# Reading a nanobody interface, swap by swap

The target is a HEAT-like repeat family protein from Lysobacter antibioticus, possibly just one domain of it: MGPFRDGWTKQDVEAAIARGLPEELLYVPIVIGMDPPDCGWAEAICLSLAGHPDFNVRGNAVLGLGHLARTCRRLDLVAAVPAIAAALRDDNAHVRGQADNAADDLLHYLGVRVPGHVP

The binder is a nanobody of 123 residues, which starts as: QVQLVETGGGLVQAGGSLRLSCVASGGKIFLYNMGWFRQAPGKERDFVAGIDNNDGDPYYQDSVKGRFTISRDNAKNTVYLQMNSLKPEDTAVYYCKAVSDIGHGGGPIYDVWGRGTLVTVSS

Backbone model:
């Protein structure tokens, strides 16, 4: 949980995003995906971070979209599916692994198969 | 700014077919991920089908897979939804959506909706 080990608020997450440190940012999608105080807010953050140059940050952002499929039972799939599909083809193995897990969650919880996913 | 207009809705008997069109203006659809959503009375707007801007395979909600086909014609700046084997539960207002692609560096995402077209499937 890193900087969020002892609990967190939306303001704490927004402050971490403003600092922009990858060693903090990689935890953001995990905590907001597991316990979103606002599903739209959490999804927007995960989508924004899914393009991050740091592979830990973008891989965890993609995993966070999968968590939101479970915790929110809805996503903007016209945004989320292409993001996960691109991550399945990422050059980085961590990102590809997180994308595979997220795609499993979209299939299981939302009934949509991400192109390129082998269940 | 891109603007979307849906057409092709109407009244059809169960088992019938309709083809919806979404014509874009003020922008090129090949720059956007495109999708169809629907909203039945008293329900939230639900995903139906999507197609990304990178010629990826279309993707579908399980309940319409095999019956509905999304496609696009970049030359006509139009996205289609072919709806076959229609059921009463497909009755809804159908909306087209365009979403900007996610660039490297995590740039902002914005979206645009059409105004919708009504599809009514009678028993």
């Amino acid at each position: 949980m890193g900087p969020f080990r002892d609990g967190w608020t939306k303001q704490d997450v927004e402050a971490a995003i403003a600092r922009g440190l990858p060693e903090e940012l990689l935890y953001v999608p995990i905590v907001i995906g597991m316990d979103p105080p606002d599903c739209g807010w959490a999804e927007a953050i995960c989508l924004s971070l899914a393009g991050h140059p740091d592979f830990n940050v973008r891989g965890n952002a993609v995993l966070g979209l999968g968590h939101l499929a479970r915790t929110c039972r809805r996503l903007d799939l016209v945004a989320a599916v292409p993001a996960i599909a691109a991550a399945l083809r990422d050059d980085n193995a961590h990102v590809r692994g997180q994308a595979d897990n997220a795609a499993d969650d979209l299939l299981h919880y939302l009934g949509v198969r991400v192109p390129g996913h082998v269940p | 700014q891109v603007q979307l207009v849906e057409t092709g809705g109407g009244l059809v008997q169960a088992g019938g077919s309709l083809r919806l069109s979404c014509v874009a203006s003020g922008g090129k659809i090949f720059l956007y991920n495109m999708g169809w959503f629907r909203q039945a009375p008293g329900k939230e707007r639900d995903f139906v089908a999507g197609i990304d801007n990178n010629d990826g395979d279309p993707y579908y909600q399980d309940s319409v897979k095999g019956r509905f086909t999304i496609s696009r014609d970049n030359a006509k700046n139009t996205v289609y939804l072919q709806m076959n084997s229609l059921k009463p539960e497909d009755t809804a207002v159908y909306y087209c959506k365009a979403v900007s692609d996610i660039g490297h560096g995590g740039g902002p995402i914005y979206d645009v909706w059409g105004r919708g077209t009504l599809v009514t499937v009678s028993s």

The site includes the target's helical residues L47, S48, A50, L77, V78, A79, V81 and P82, along with loop residues such as G51, R74, D76, G111, V112 and P115. The binder meets it with all three CDR loops and its framework. At the start, framework residues F37 and F47 lie against target V78, while binder E44 and K97 form salt bridges with target R74 and D76, respectively. Numbering runs sequentially along each chain, with no antibody scheme.

All structures and outcomes here are computational predictions, not experimental measurements. Each variant is made from the best design so far and compared with it.

## N33D

What happens when N33, in the binder's CDR1, becomes aspartate? The variant is far less likely to bind, by the model. N33 rests against target P82, whereas with D33 no reliable binding pose emerges. The two side chains are nearly the same size, so the probable cost is a negative charge beside a nonpolar ring.

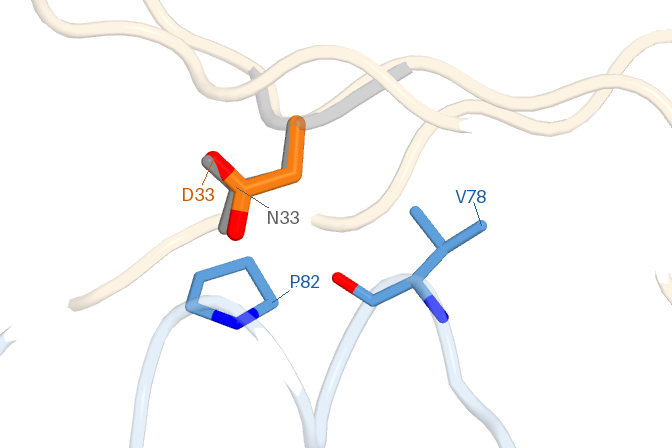
N33D overlaid on the earlier pose near target V78 and P82, with the old side chain gray, the new one orange and target residues blue. Throughout, dashed lines are the polar contacts of just the one model drawn; some don't hold up in repeat predictions, and the text doesn't count them.

## Y59W

How does Y59W, in CDR2, fare? It is predicted to bind much worse. Y59 hydrogen-bonds to the backbone of target L77 and lies against target V81, V112 and P115. With tryptophan, the model cannot settle on a complex. The larger ring system lacks tyrosine's hydroxyl and may be unable to supply the same bond and fit.

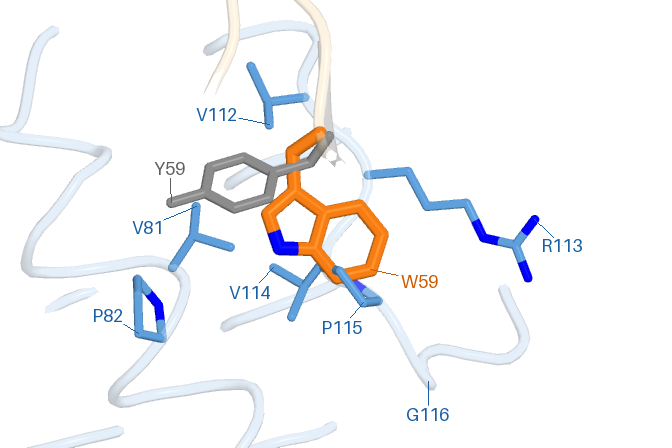
Y59W overlaid on the earlier pose near target V81, V112 and P115.

## G35R and Y59L

What comes of pairing G35R in CDR1 with Y59L? Predicted binding falls sharply, and the binder has no dependable placement. G35 only grazes target V78, and arginine would bring bulk and charge to that spot. Leucine cannot make Y59's side-chain hydrogen bond to target L77. Either swap could be responsible.

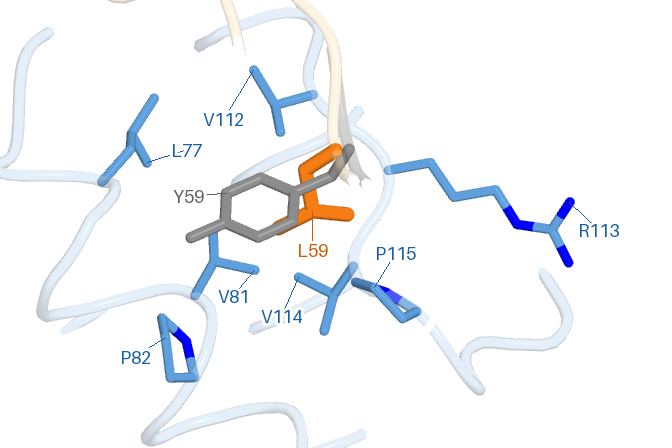
Y59L overlaid on the earlier pose near target L77, V81 and P115.

## G35L

What does G35L do on its own? By the model, binding becomes far less likely. The light touch of G35 on target V78 gives way to a complex too uncertain to read. Leucine should suit valine chemically, so the trouble is probably lack of room, which would also apply to arginine.

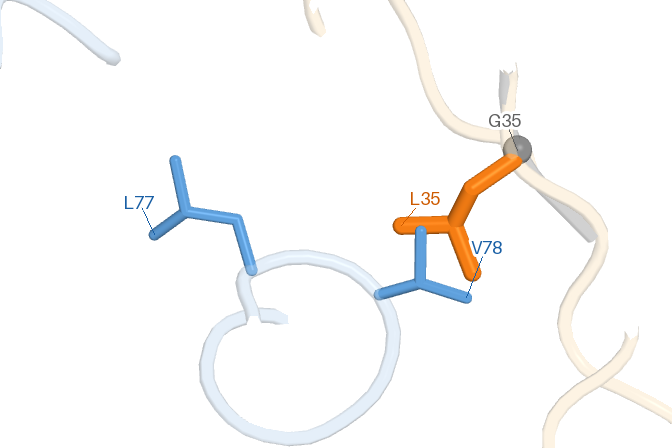
G35L overlaid on the earlier pose near target L77 and V78.

## I102V and G106T

How do I102V and G106T, both in CDR3, affect the design? Predicted binding stays about the same. I102 brushes target L47, G51 and A83, while the shorter valine settles against target A79. G106 hydrogen-bonds through its backbone to target S48, but threonine keeps no lasting contact. The gain and loss may offset each other, and neither swap is kept.

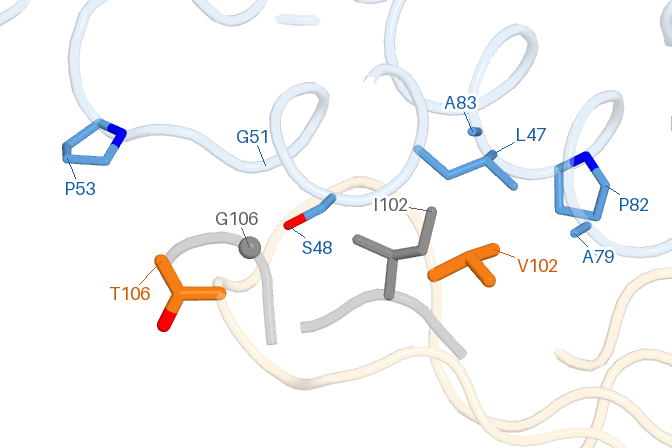
I102V and G106T with target L47, S48, G51, A79 and A83.

## D55R

What follows from reversing a CDR2 charge with D55R? The variant is predicted to bind better. D55 has no regular partner on the target, whereas R55 lies along target R89, and binder D57 gains a contact with target P115. Like charges ordinarily repel, but arginines can stack their flat ends, so the added contact may outweigh the repulsion. D55R is carried forward.

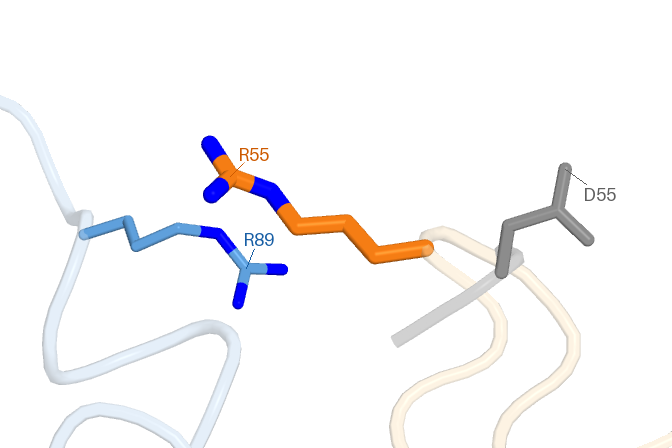
D55R with target R89.

## N33Y

What is the effect of an aromatic ring in CDR1, through N33Y? The model rates this variant much less likely to bind. N33's contact with target P82 goes, along with any trustworthy pose. Tyrosine often pairs well with proline, but here it may be too large for the space.

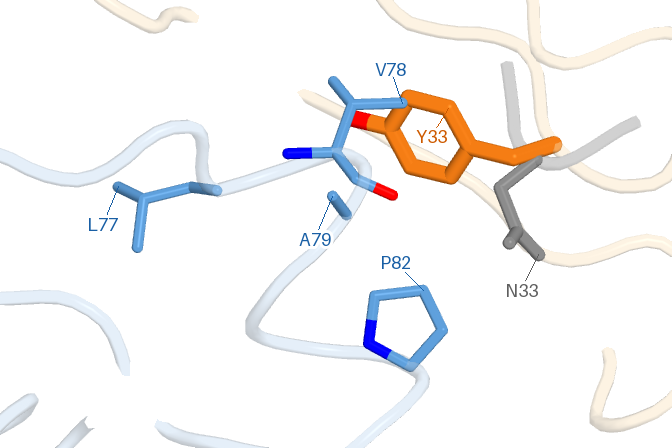
N33Y overlaid on the earlier pose near target V78, A79 and P82.

## N33P

How does N33P compare? It is predicted to bind far worse, with no clear docking arrangement to replace the one holding N33 against target P82. Proline is compact and uncharged, but it restricts the backbone and removes a backbone NH. Together, the swaps here suggest that asparagine offers a particular mix of size, neutrality and hydrogen bonding.

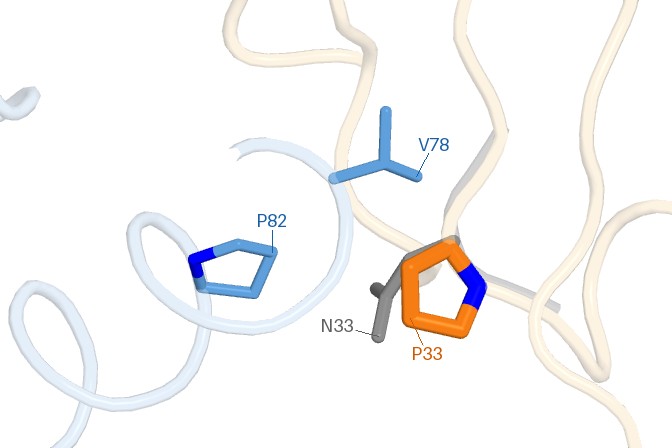
N33P overlaid on the earlier pose near target V78 and P82.

## P58T and S100L

What results from P58T in CDR2 together with S100L in CDR3? Binding is much less likely, by the model, which finds no convincing complex. P58 only skims target P115, and S100 has no stable target contact, so the contacts do not explain the drop. Either swap might disturb the shape of its loop.

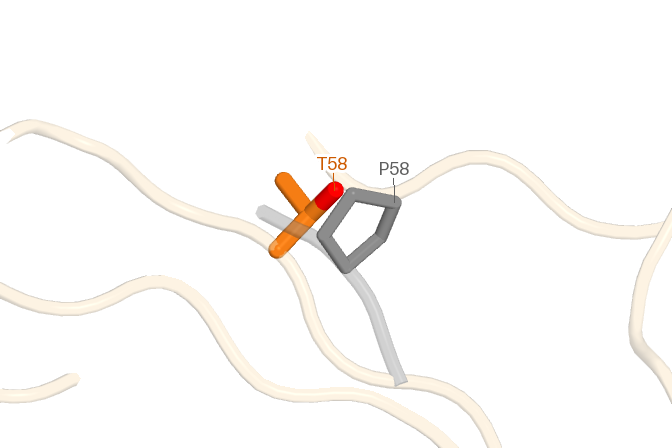
Close-up of P58T, with no target residue near enough to draw.

## F30I

What does F30I change in CDR1? The prediction is essentially unchanged. Neither phenylalanine nor isoleucine holds a contact with the target, so trading one hydrophobic side chain for another seems to matter little. The best design so far keeps F30.

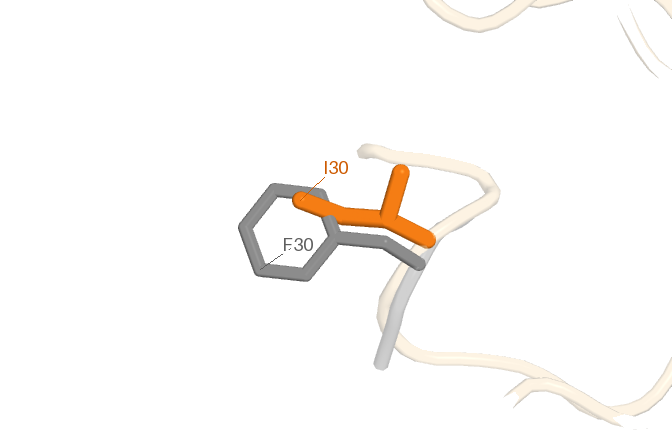
Close-up of F30I, with no target residue near enough to draw.

## F30I and N53G

What if F30I comes with N53G in CDR2? The pair is predicted to bind much worse, and the pose becomes uncertain. Neither original residue has a sustained target contact. Since F30I alone is neutral, suspicion falls on N53G or on the combination. Glycine may loosen CDR2, though the contacts cannot show this.

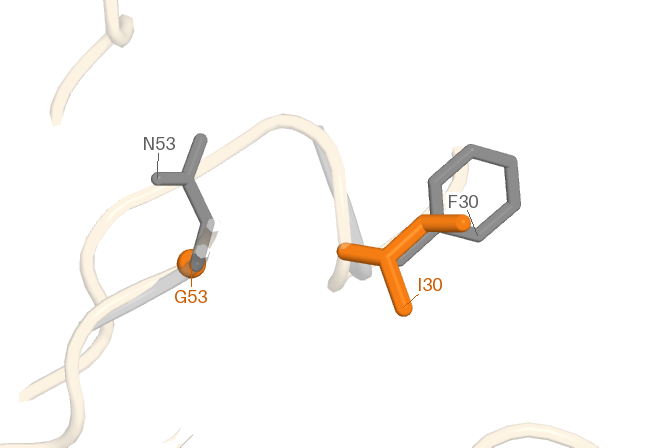
F30I and N53G overlaid on the earlier pose, with no target residue near enough to draw.

## N54D and H104K

How does the design respond to N54D in CDR2 and H104K in CDR3? It is more likely to bind, by the model. N54 just reaches target R89, and D54 turns that into a salt bridge. Binder position 104 touches target G51 lightly as either histidine or lysine. The new charge pair is the more plausible cause, but no variant separates the swaps. Both are carried forward.

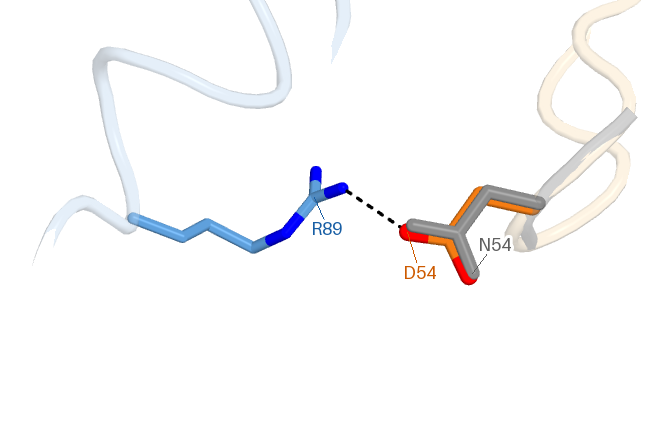
N54D with target R89.

## G105I

What does added bulk in CDR3, through G105I, bring? Predicted binding hardly moves. At this stage G105 only brushes target G51, and isoleucine does likewise while also grazing target P53. Such glancing contact probably buries little surface. The glycine stays.

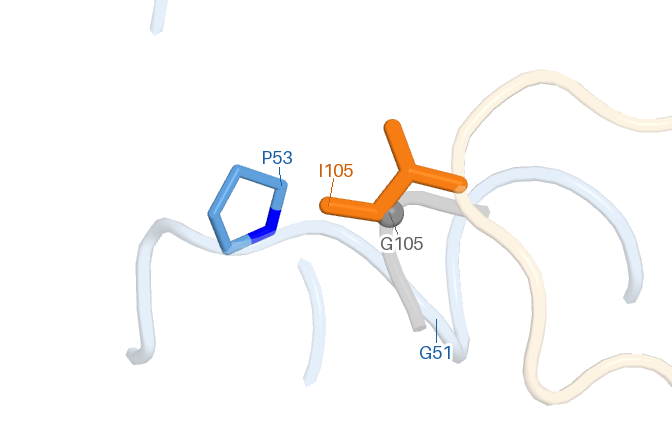
G105I with target G51 and P53.

## D52T

What is the outcome of D52T in CDR2? The variant is predicted to bind far better. Both aspartate and threonine sit against target P82, and binder I102 now gains a firm contact with target A83. Threonine removes a charge and offers a methyl group, which probably suits the proline ring better. That reading agrees with N33D, which puts a charge beside the same ring. D52T joins the best design so far.

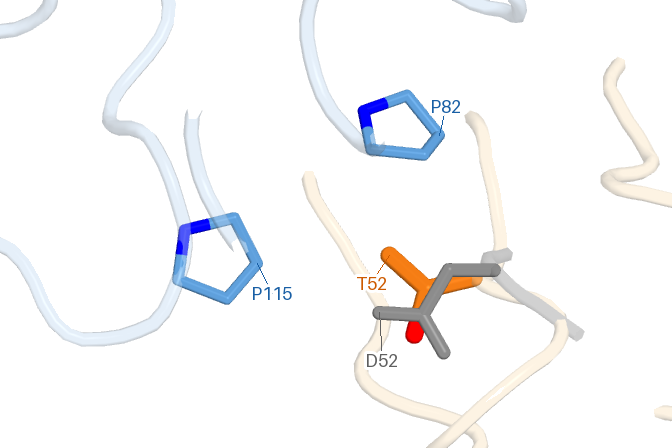
D52T with target P82 and P115.

## G35E and D111P

Where do G35E in CDR1 and D111P in CDR3 leave the design? Its modelled chance of binding drops steeply, and no well-defined pose remains. Proline would remove the like-charge pairing of binder D111 with target D76, but could also distort CDR3. Glutamate adds bulk and charge where G35 skims target V78. Crowding there would fit the other swaps at position 35, although this pair cannot assign the blame.

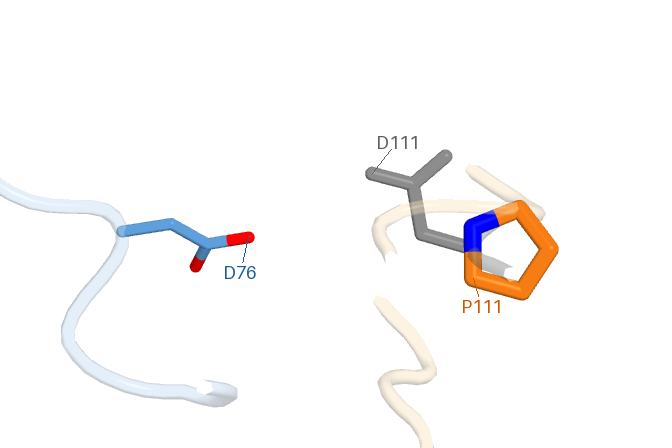
D111P overlaid on the earlier pose near target D76.

## N33P and I102V

How does N33P fare alongside I102V in the present design? The variant is predicted to bind worse, though it does yield a readable pose. P33 keeps the contact with target P82 and adds target V78. V102 meets target A79, where I102 lies against target A50 and A83.

Elsewhere, binder G105 and G106 lose their backbone hydrogen bonds to target G51, and binder E44 no longer presses against target R74. The binder may have shifted at the expense of its wider fit. Neither swap is kept.

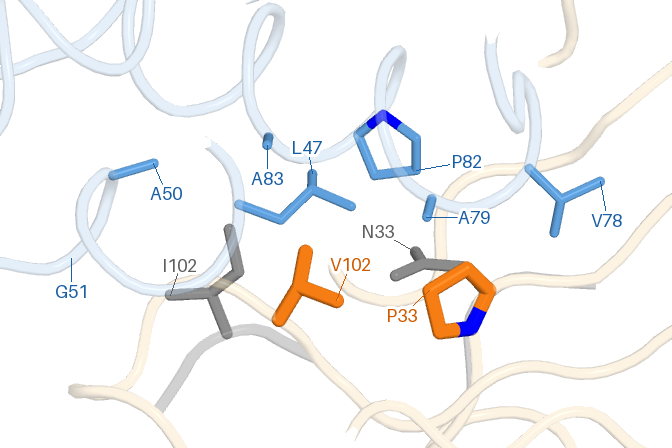
N33P and I102V with target A50, V78, A79, P82 and A83.

## G106S and P108K

What do G106S and P108K do in CDR3? The model sees about the same likelihood of binding. G106's backbone bond to target G51 gives way to a faint touch of serine on target S48, and lysine loses P108's slight contact with that residue. Binder I102 also loses its hold on target A83, and binder G107 its backbone bond to target S48. The contacts do not explain why these losses cost so little. The swaps are left behind.

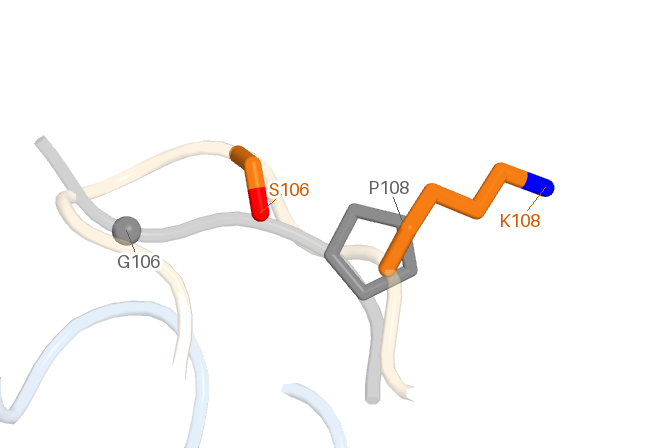
G106S and P108K, with the old binder overlaid on the new pose and no target residue near enough to draw.

## V99W

What happens with V99W in CDR3? Predicted binding is far worse. V99 nestles against target V78 and A79, while the tryptophan variant cannot be placed with any certainty. A space that fits valine probably cannot take a large double ring.

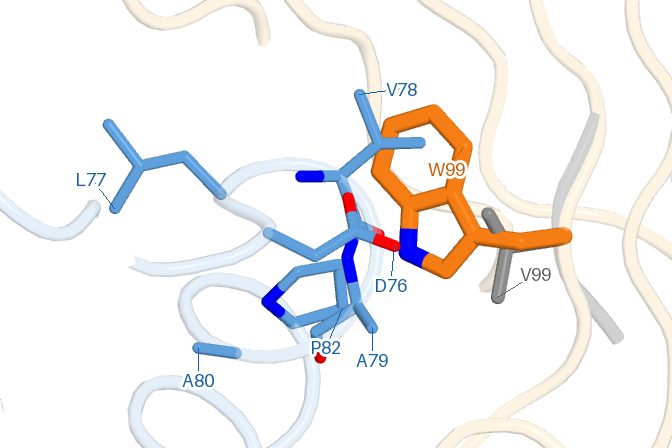
V99W overlaid on the earlier pose near target V78 and A79.

## The final design

The best design overall carries D52T, N54D, D55R and H104K. It is predicted to bind far better than the start, and the model is confident of its interface.

Its sequence is: QVQLVETGGGLVQAGGSLRLSCVASGGKIFLYNMGWFRQAPGKERDFVAGITNDRGDPYYQDSVKGRFTISRDNAKNTVYLQMNSLKPEDTAVYYCKAVSDIGKGGGPIYDVWGRGTLVTVSS

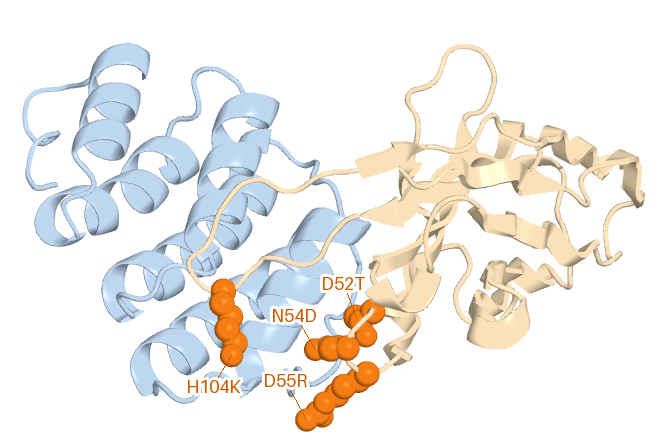
The whole final complex, with the target pale blue, the binder pale orange and side chains that differ from the start as orange spheres.

## What this target wants from a binder

The predictions favor a close fit over the target's nonpolar stretch from L77 to P82. Binder F37, F47 and V99 cover target V78, while Y59 combines ring contacts with a hydrogen bond to the backbone of target L77. Beside target P82, they favor modest, uncharged side chains: asparagine at binder position 33 and threonine at 52.

Around this core, the preferred design pairs opposite charges: binder E44 and D46 with target R74, binder K97 with target D76, and binder D54 with target R89. Of these, only D54 comes from a swap, and it arrives together with H104K. Binder R55 is also favored beside target R89 despite their like charge. The binder's glycines at 105 to 107 make backbone bonds to target G51 and S48, though the swaps tried at 105 and 106 leave predicted binding about level.

The predictions argue against bulk at binder positions 33, 35 and 99, proline at 33, negative charge next to target P82, and replacing Y59. They also suggest care with residues such as binder N53, which may support the interface without touching the target.